The target was a bacterial DUF5615 domain-containing protein: MKFLIDECLHTSLVAVAGDYGHDCFHINWLGLSGETDWDLMPRIVEEDFTFVTNNARDFRKLYAKEELHAGLVIIVPQVLPELQRQLFALTLQELIEGGEIVNEVIEVSLDGDEAILTRYSLPGD

The starting design was a minibinder of 63 residues: QRRIRILLLFVSSREEMERLFRELGVPERSRVAFSIPEDDDGRRLERWIGVSPNGRRFYAILR

Here is the predicted structure of the unmutated complex.
């Protein structure tokens, strides 16, 4: 798979994806920092990126308008990079078990000592 | 919609992870070990995922 990591997430997530055999890029490394979410979407869709962000509200709305996309990962909690890497690793494990993320979203949240992965279709027809 | 709950376990050694997984009923065959980059000294810290027979999922993190 080919991941694009949003600027709000730590660059070390790139190495985590690499350990799973994925291509991965951080927005800062592609010179896309400061792009509006709206202007970023065509690049994401055209280049078949699976996008990784913590901004659930804005990207759920944008992805609801896309007929076909390579998936969205939302890491909801604001946590230090160590735990952020663990939560991202859990989404990568779910992709091994649950298959392709085409037109789907994986949201990761925390409830006490538990990580909760919620996987759903978007657009939700 | 699919929802998966995974209990996070912080352990200080591989031996502690093995003890906890035995106590939780996690069969050895269900365990997946992997490592990810953790720090600047080049160390790769081990992680384990385990699933009990009743489908409970565990993620052990070596600290």
């Amino acid at each position: 798979m080919k991941f694009l990591i949003d600027e709000c997430l730590h660059t070390s997530l790139v190495a985590v994806a690499g350990d799973y055999g994925h291509d991965c890029f951080h927005i800062n490394w592609l010179g896309l920092s400061g792009e509006t979410d709206w202007d970023l979407m065509p690049r994401i869709v055209e280049e078949d990126f699976t996008f990784v962000t913590n901004n659930a509200r804005d990207f759920r709305k944008l992805y609801a308008k896309e007929e076909l996309h390579a998936g969205l990962v939302i890491i909801v909690p604001q946590v230090l990079p160590e735990l952020q890497r663990q939560l991202f690793a859990l989404t990568l494990q779910e992709l091994i078990e649950g298959g392709e993320i085409v037109n789907e979203v994986i949201e990761v949240s925390l409830d006490g000592d538990e990580a909760i992965l919620t996987r759903y279709s978007l657009p939700g027809d | 919609q699919r929802r998966i709950r995974i209990l996070l376990l912080f352990v200080s050694s591989r031996e502690e992870m093995e003890r906890l997984f035995r106590e939780l009923g996690v069969p050895e065959r269900s365990r997946v070990a992997f490592s990810i980059p953790e720090d600047d000294d080049g160390r790769r810290l081990e992680r384990w995922i385990g699933v009990s027979p009743n489908g409970r999922r565990f993620y052990a993190i070596l600290r």

The site had two parts. The binder's first strand paired with the target's backbone from Asp113 to Arg119, near the acidic Asp111 and Glu114. Its other strands lay across the target's helices, which presented Asp19, Glu82, Arg85, Gln86, Leu90 and Glu94. Every structure here was computed, and every verdict on binding came from a prediction, with nothing measured. Each variant made changes to the best binder so far, which we will call the parent sequence.

Consider first Arg5→Tyr/Arg47→Leu/Arg56→Val. Relative to the parent sequence, predicted affinity was greatly lowered. In the parent, Arg5 had formed salt bridges with the target's Asp111 and Glu114, and Arg47 had hydrogen-bonded to the target's Gln86. Losing these polar partnerships may have mattered, but the variant could not be placed reliably on the target, so its contacts were unknown.

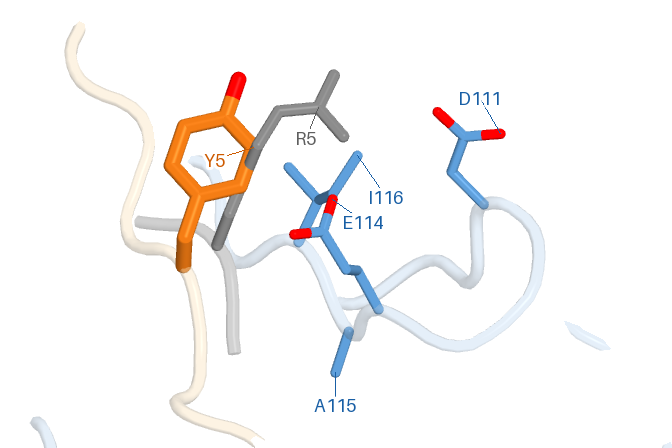
Arg5→Tyr is shown near target Asp111 and Glu114, with the old side chain gray, the new one orange and the target's residues blue. Here and below, any dashes link polar atoms that lie close in one sampled model; the discussion ignores those that don't recur across predictions.

The Pro37→Leu/Leu45→Arg/Arg47→Asn variant's predicted affinity increased. On the binder's second strand, Leu37 kept proline's contacts with target Ala15 and Arg85 and added a backbone hydrogen bond to target Asp19, plausibly because leucine has the amide hydrogen that proline lacks. On the third strand, position 45 made no lasting contact either way, and Asn47 only grazed target Gln86. The binder's Phe34 also settled against target Gln93. All three changes were carried forward.

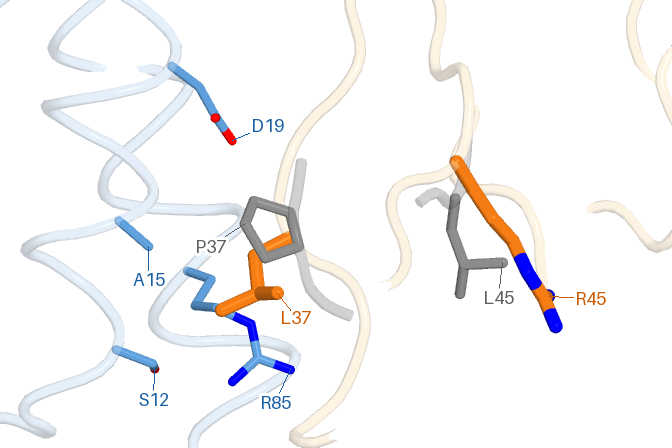
Pro37→Leu and Leu45→Arg are shown with target Ser12, Ala15, Asp19 and Arg85.

When Leu7→Arg/Ile36→Val was made, the binder was predicted to bind about equally well. Arg7 exchanged leucine's packing against target Asp113 and Glu114 for a salt bridge to Asp113. The smaller Val36 touched target Arg85 and Gln86 but no longer Val16 or Ala89. Gains and losses may have cancelled, and the parent sequence stayed.

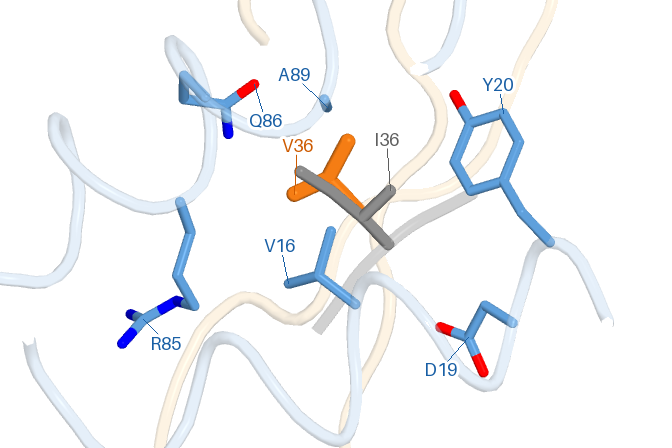
Ile36→Val is shown among target Val16, Arg85, Gln86 and Ala89.

Arg56→Glu/Tyr59→Ile rendered the modelled binder less sticky toward the target. Both changes lay on the fourth strand. Reversing the charge at 56 removed a salt bridge to target Glu114, while Ile59 still met target Leu90 but lost tyrosine's hydrogen bond and packing with Gln86. Either loss could have been responsible.

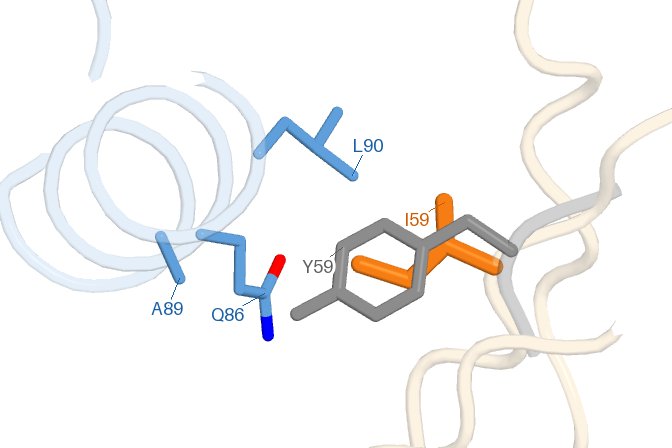
Tyr59→Ile is shown beside target Gln86, Ala89 and Leu90.

With Ile4→Gln/Glu38→Lys installed, the design was predicted to be a superior binder. Gln4 kept the backbone pairing with target Leu117 and added a hydrogen bond to target Glu94. In a binder loop, Lys38 kept the backbone bond to target Arg85 and gained a salt bridge to target Glu82, a more natural neighbour for lysine than for glutamate. This became the parent sequence.

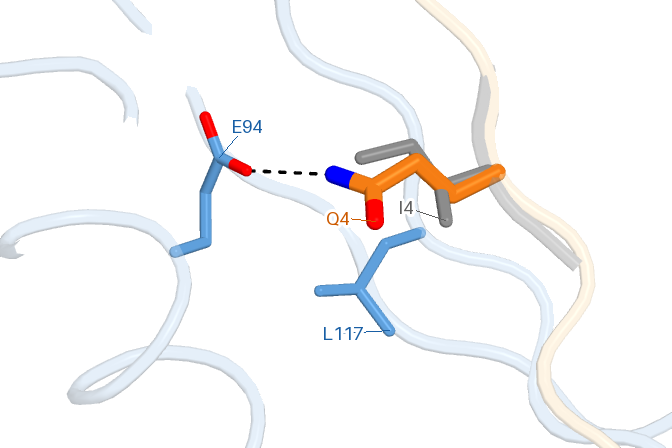
Ile4→Gln is shown with target Glu94 and Leu117.

Introducing Gln4→Ile/Lys38→Ser/Asp40→Glu left predicted affinity essentially unchanged, and the parent sequence was retained. The bonds to target Glu94 and Glu82 both disappeared, and the binder's position 40 had little contact before or after. Perhaps, then, the previous gain owed more to removing the binder's Glu38 than to either new bond.

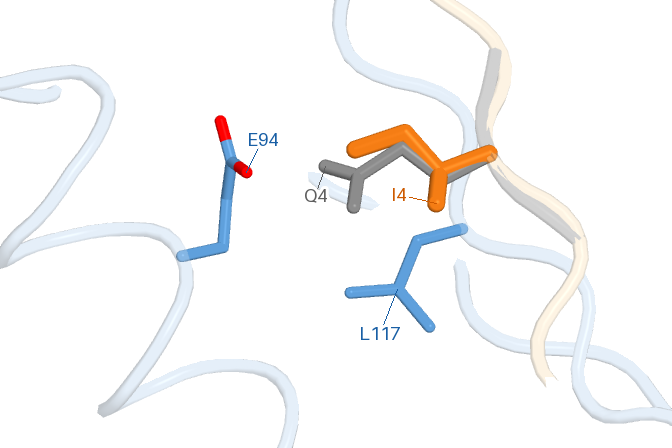
Gln4→Ile is shown beside target Glu94 and Leu117.

Now consider Arg5→Asp/Ser35→Thr/Ile36→Trp. Computed affinity fell far below that of the parent sequence. Asp5 replaced two salt bridges with a negative charge beside target Glu114, while position 35 remained marginal. The bulky Trp36 reached target Val16 and Asp19, but its neighbour Leu37 lost its hold on target Arg85. Repulsion and crowding were both plausible causes.

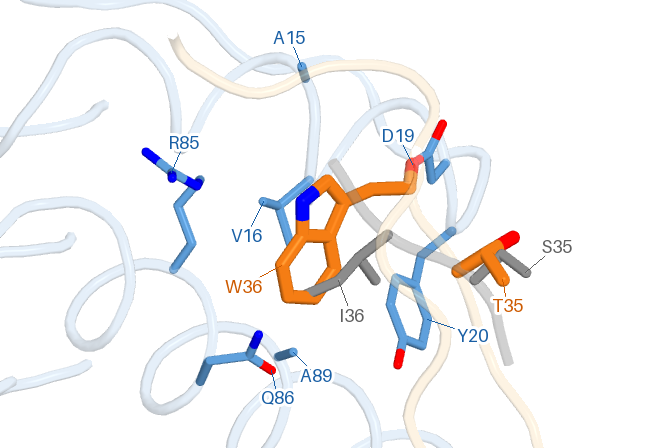
Ile36→Trp and Ser35→Thr are shown with target Val16, Asp19, Arg85 and Gln86.

The Gln4→Ile/Leu24→Ala/Asn47→Arg variant's predicted affinity decreased sharply. Ile4 gave up the hydrogen bond to target Glu94, a loss tolerated earlier, and Arg47, like asparagine, only brushed target Gln86. These contacts explained little. Leu24 lay in the binder's helix without a stable target contact, so trimming it may have disturbed the fold; the binder's Phe34 and Leu37 did both lose contacts.

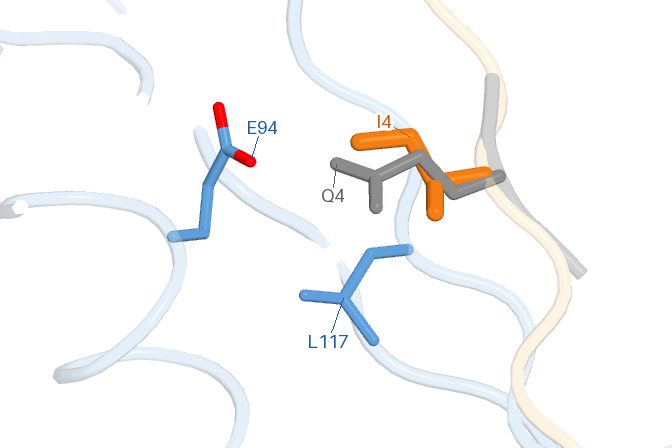
Gln4→Ile is shown near target Glu94 and Leu117.

When Arg3→Glu/Leu7→Arg was made, the binder was expected to bind about as well as before. Glu3 rested against target Ile116 just as arginine had, suggesting that charge mattered little there. Arg7 again formed a salt bridge with target Asp113, again without a net benefit. Neither change was kept.

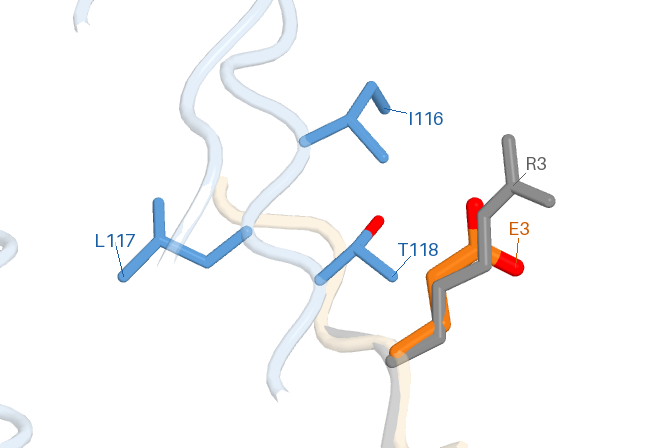
Arg3→Glu is shown with target Ile116, Leu117 and Thr118.

Arg5→Lys/Arg44→Met weakened the binder's predicted grip on the target. Lys5 still lay against target Glu114 and Ile116 but made neither of arginine's salt bridges, and Met44, on the third strand, lost the bridge to target Asp19. Positive charge alone may not have replaced arginine's long, forked side chain at 5, though the two changes could not be separated.

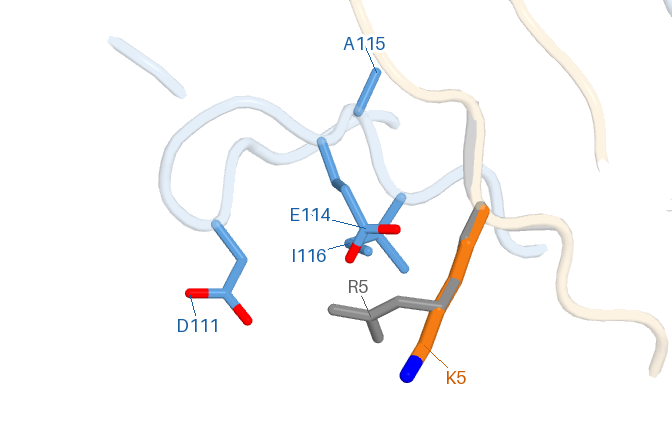
Arg5→Lys is shown beside target Asp111, Glu114 and Ile116.

With Arg2→Met/Arg3→Met/Ile36→His installed, the design was modelled as an inferior binder. Met2 traded a salt bridge with target Glu94 for packing against Glu94 and Arg119, and Met3 touched target Thr118 as well as Ile116. His36 left target Gln86 and Ala89 for Asp19. As with tryptophan, a ring may have fitted poorly at 36.

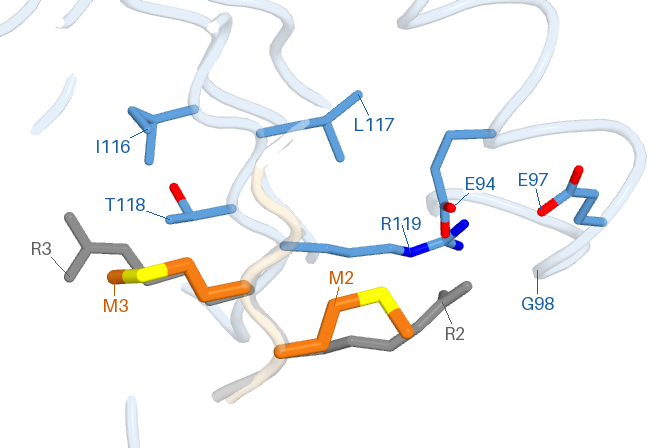
Arg2→Met and Arg3→Met are shown with target Glu94, Ile116, Thr118 and Arg119.

Introducing Arg2→Phe/Leu7→Pro/Ile36→Val increased predicted affinity. Phe2 gave up the salt bridge to target Glu94, but removed a positive charge beside target Arg119 and lay against both residues. It also reached target Leu117, which methionine had not, so its ring may have filled the space better. Pro7 made less contact than leucine, and Val36 nestled against target Arg85, Gln86 and Ala89. Meanwhile, the binder's Arg57 took up a salt bridge with target Glu94. No change could be credited alone, and all three entered the parent sequence.

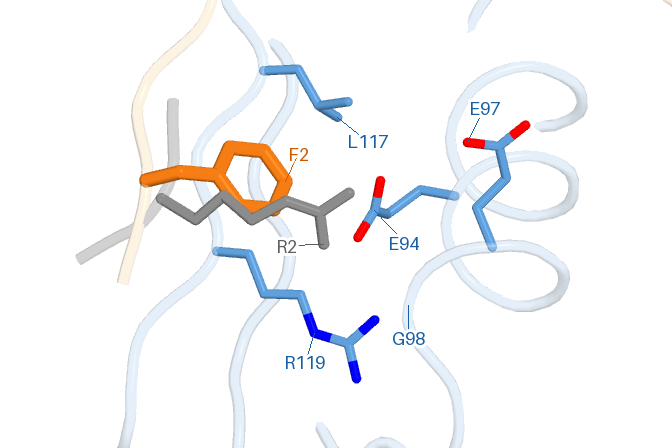
Arg2→Phe is shown among target Glu94, Leu117 and Arg119.

Take Leu8→Glu/Leu37→Thr/Tyr59→Phe. Relative to the parent sequence, predicted affinity was greatly lowered, and no trustworthy arrangement of the complex emerged. Leu8 had lain against target Asp113 and Ala115, where glutamate might have been repelled. Leu37 had leaned on target Arg85, and phenylalanine at 59 lacked the hydroxyl that had bonded to target Gln86.

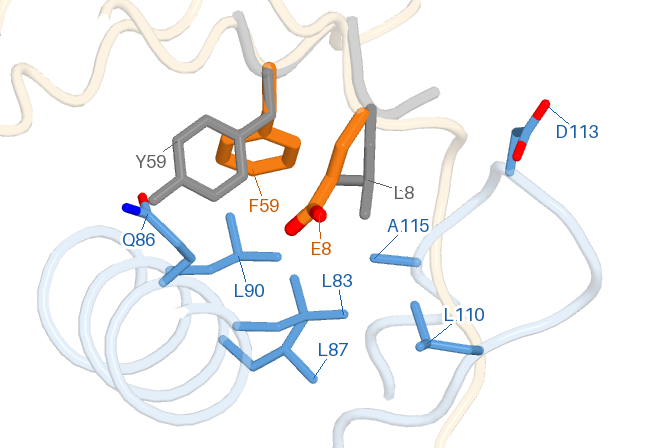
Tyr59→Phe and Leu8→Glu are overlaid on the parent's pose, near target Gln86, Leu90, Asp113 and Ala115.

The Gln1→Asp/Arg5→Glu/Tyr59→Arg variant's computed affinity decreased steeply. Its position on the target was also uncertain, leaving only the old contacts to reason from. Gln1 had touched target Tyr120. Probably more important, an acid at 5 would have faced target Asp111 and Glu114, and position 59 lost the ring that had covered target Gln86 and Leu90.

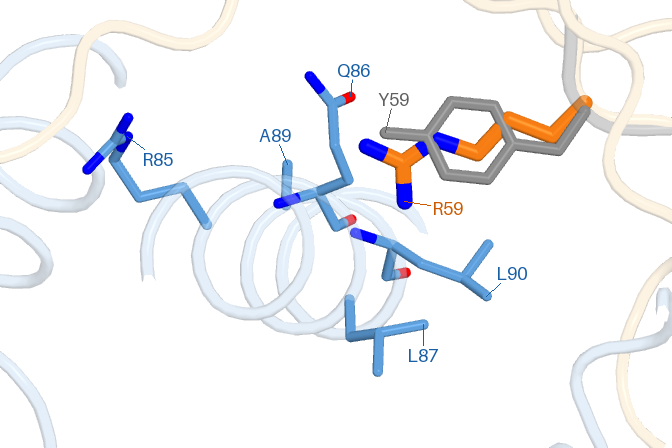
Tyr59→Arg is overlaid on the parent's pose, near target Arg85, Gln86 and Leu90.

When Gln1→Met/Arg44→Glu was made, the binder was predicted to bind worse. Met1 kept the contact with target Tyr120 and added Thr118, but Glu44 put a like charge beside target Asp19 where there had been a salt bridge. Together with the methionine result at 44, this suggested that the bridge was useful.

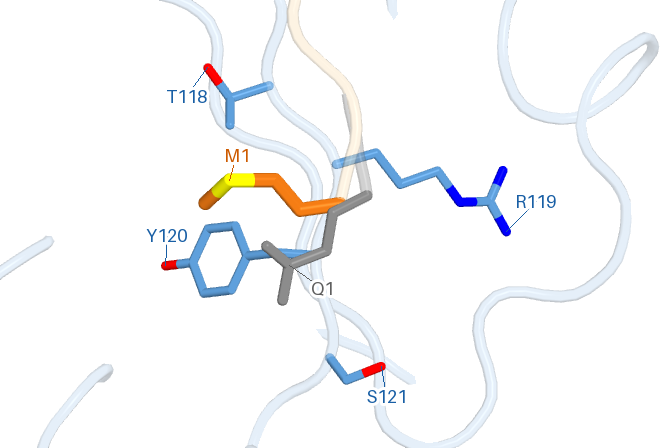
Gln1→Met is shown with target Thr118, Arg119, Tyr120 and Ser121.

Arg3→Thr/Leu37→Ser rendered the modelled binder far less sticky. Thr3 swapped packing against target Ile116 for a hydrogen bond to Thr118. Ser37 gained hydrogen bonds to target Asp19 but lost leucine's packing against Arg85, and the binder's Phe2 and Ile6 both slipped off target Leu117. The new polar bonds, which must compete with water, apparently did not repay the lost packing.

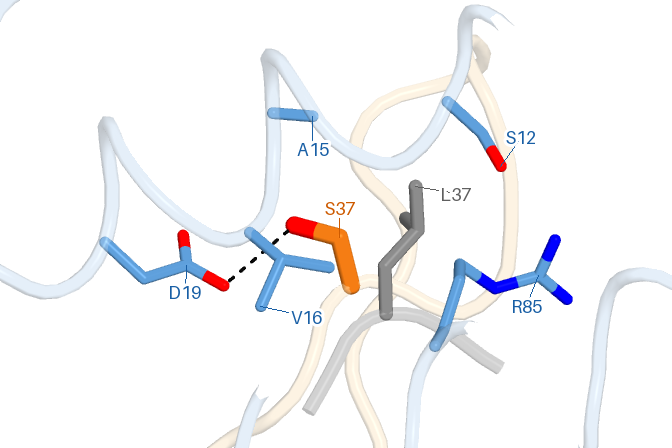
Leu37→Ser is shown among target Ala15, Asp19 and Arg85.

With Gln4→Val/Phe34→Gln installed, the design was predicted to be a far inferior binder. Val4 kept its backbone bond to target Leu117 and added packing there. Gln34 hydrogen-bonded to target Tyr20, abandoning phenylalanine's contact with Gln93. Since the similar isoleucine had once been tolerated at 4, losing the ring was the likelier cause.

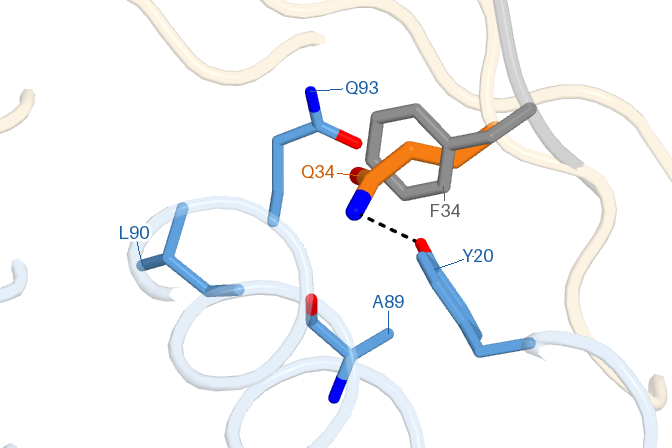
Phe34→Gln is shown with target Tyr20, Ala89, Leu90 and Gln93.

The best design overall therefore carried Arg2→Phe/Ile4→Gln/Leu7→Pro/Ile36→Val/Pro37→Leu/Glu38→Lys/Leu45→Arg/Arg47→Asn. It was predicted to bind far better than the starting design, and its interface was modelled with confidence.

Its sequence was: QFRQRIPLLFVSSREEMERLFRELGVPERSRVAFSVLKDDDGRRRENWIGVSPNGRRFYAILR

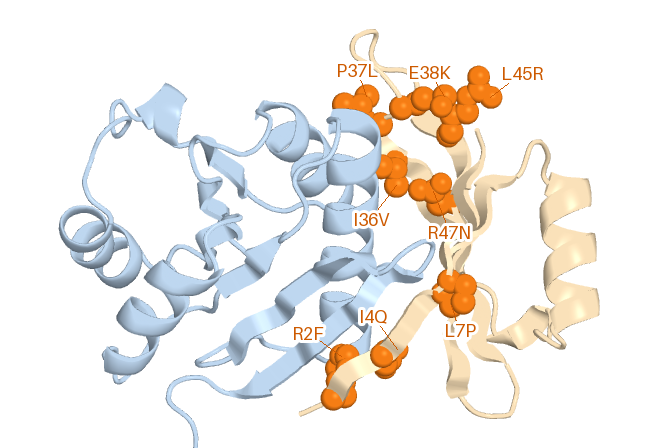
The whole final complex is shown with the target pale blue, the binder pale orange and the side chains that differ from the start as orange spheres.

So what did this target want from a binder? Because changes always came in groups, the answer for any one position was an inference. Along the target's strand, the predictions favored backbone pairing through binder positions 2, 4, 6 and 8, with an aromatic ring at 2 and aliphatic side chains at 6 and 8. They favored arginine at 5, facing target Asp111 and Glu114, and at 44, facing target Asp19. The binder's Arg56 and Arg57 met further acidic residues on the target.

Over the target's helices, the predictions favored phenylalanine at binder position 34, a compact valine or isoleucine at 36, leucine at 37, and lysine or serine at 38. They also favored asparagine at 47 and tyrosine at 59, whose ring and hydroxyl both engaged target Gln86. The things to avoid were acids facing the target's acids, rings at 36, and small polar residues at 37. Above all, the predictions favored keeping snug packing and matched charges over trading them for extra hydrogen bonds.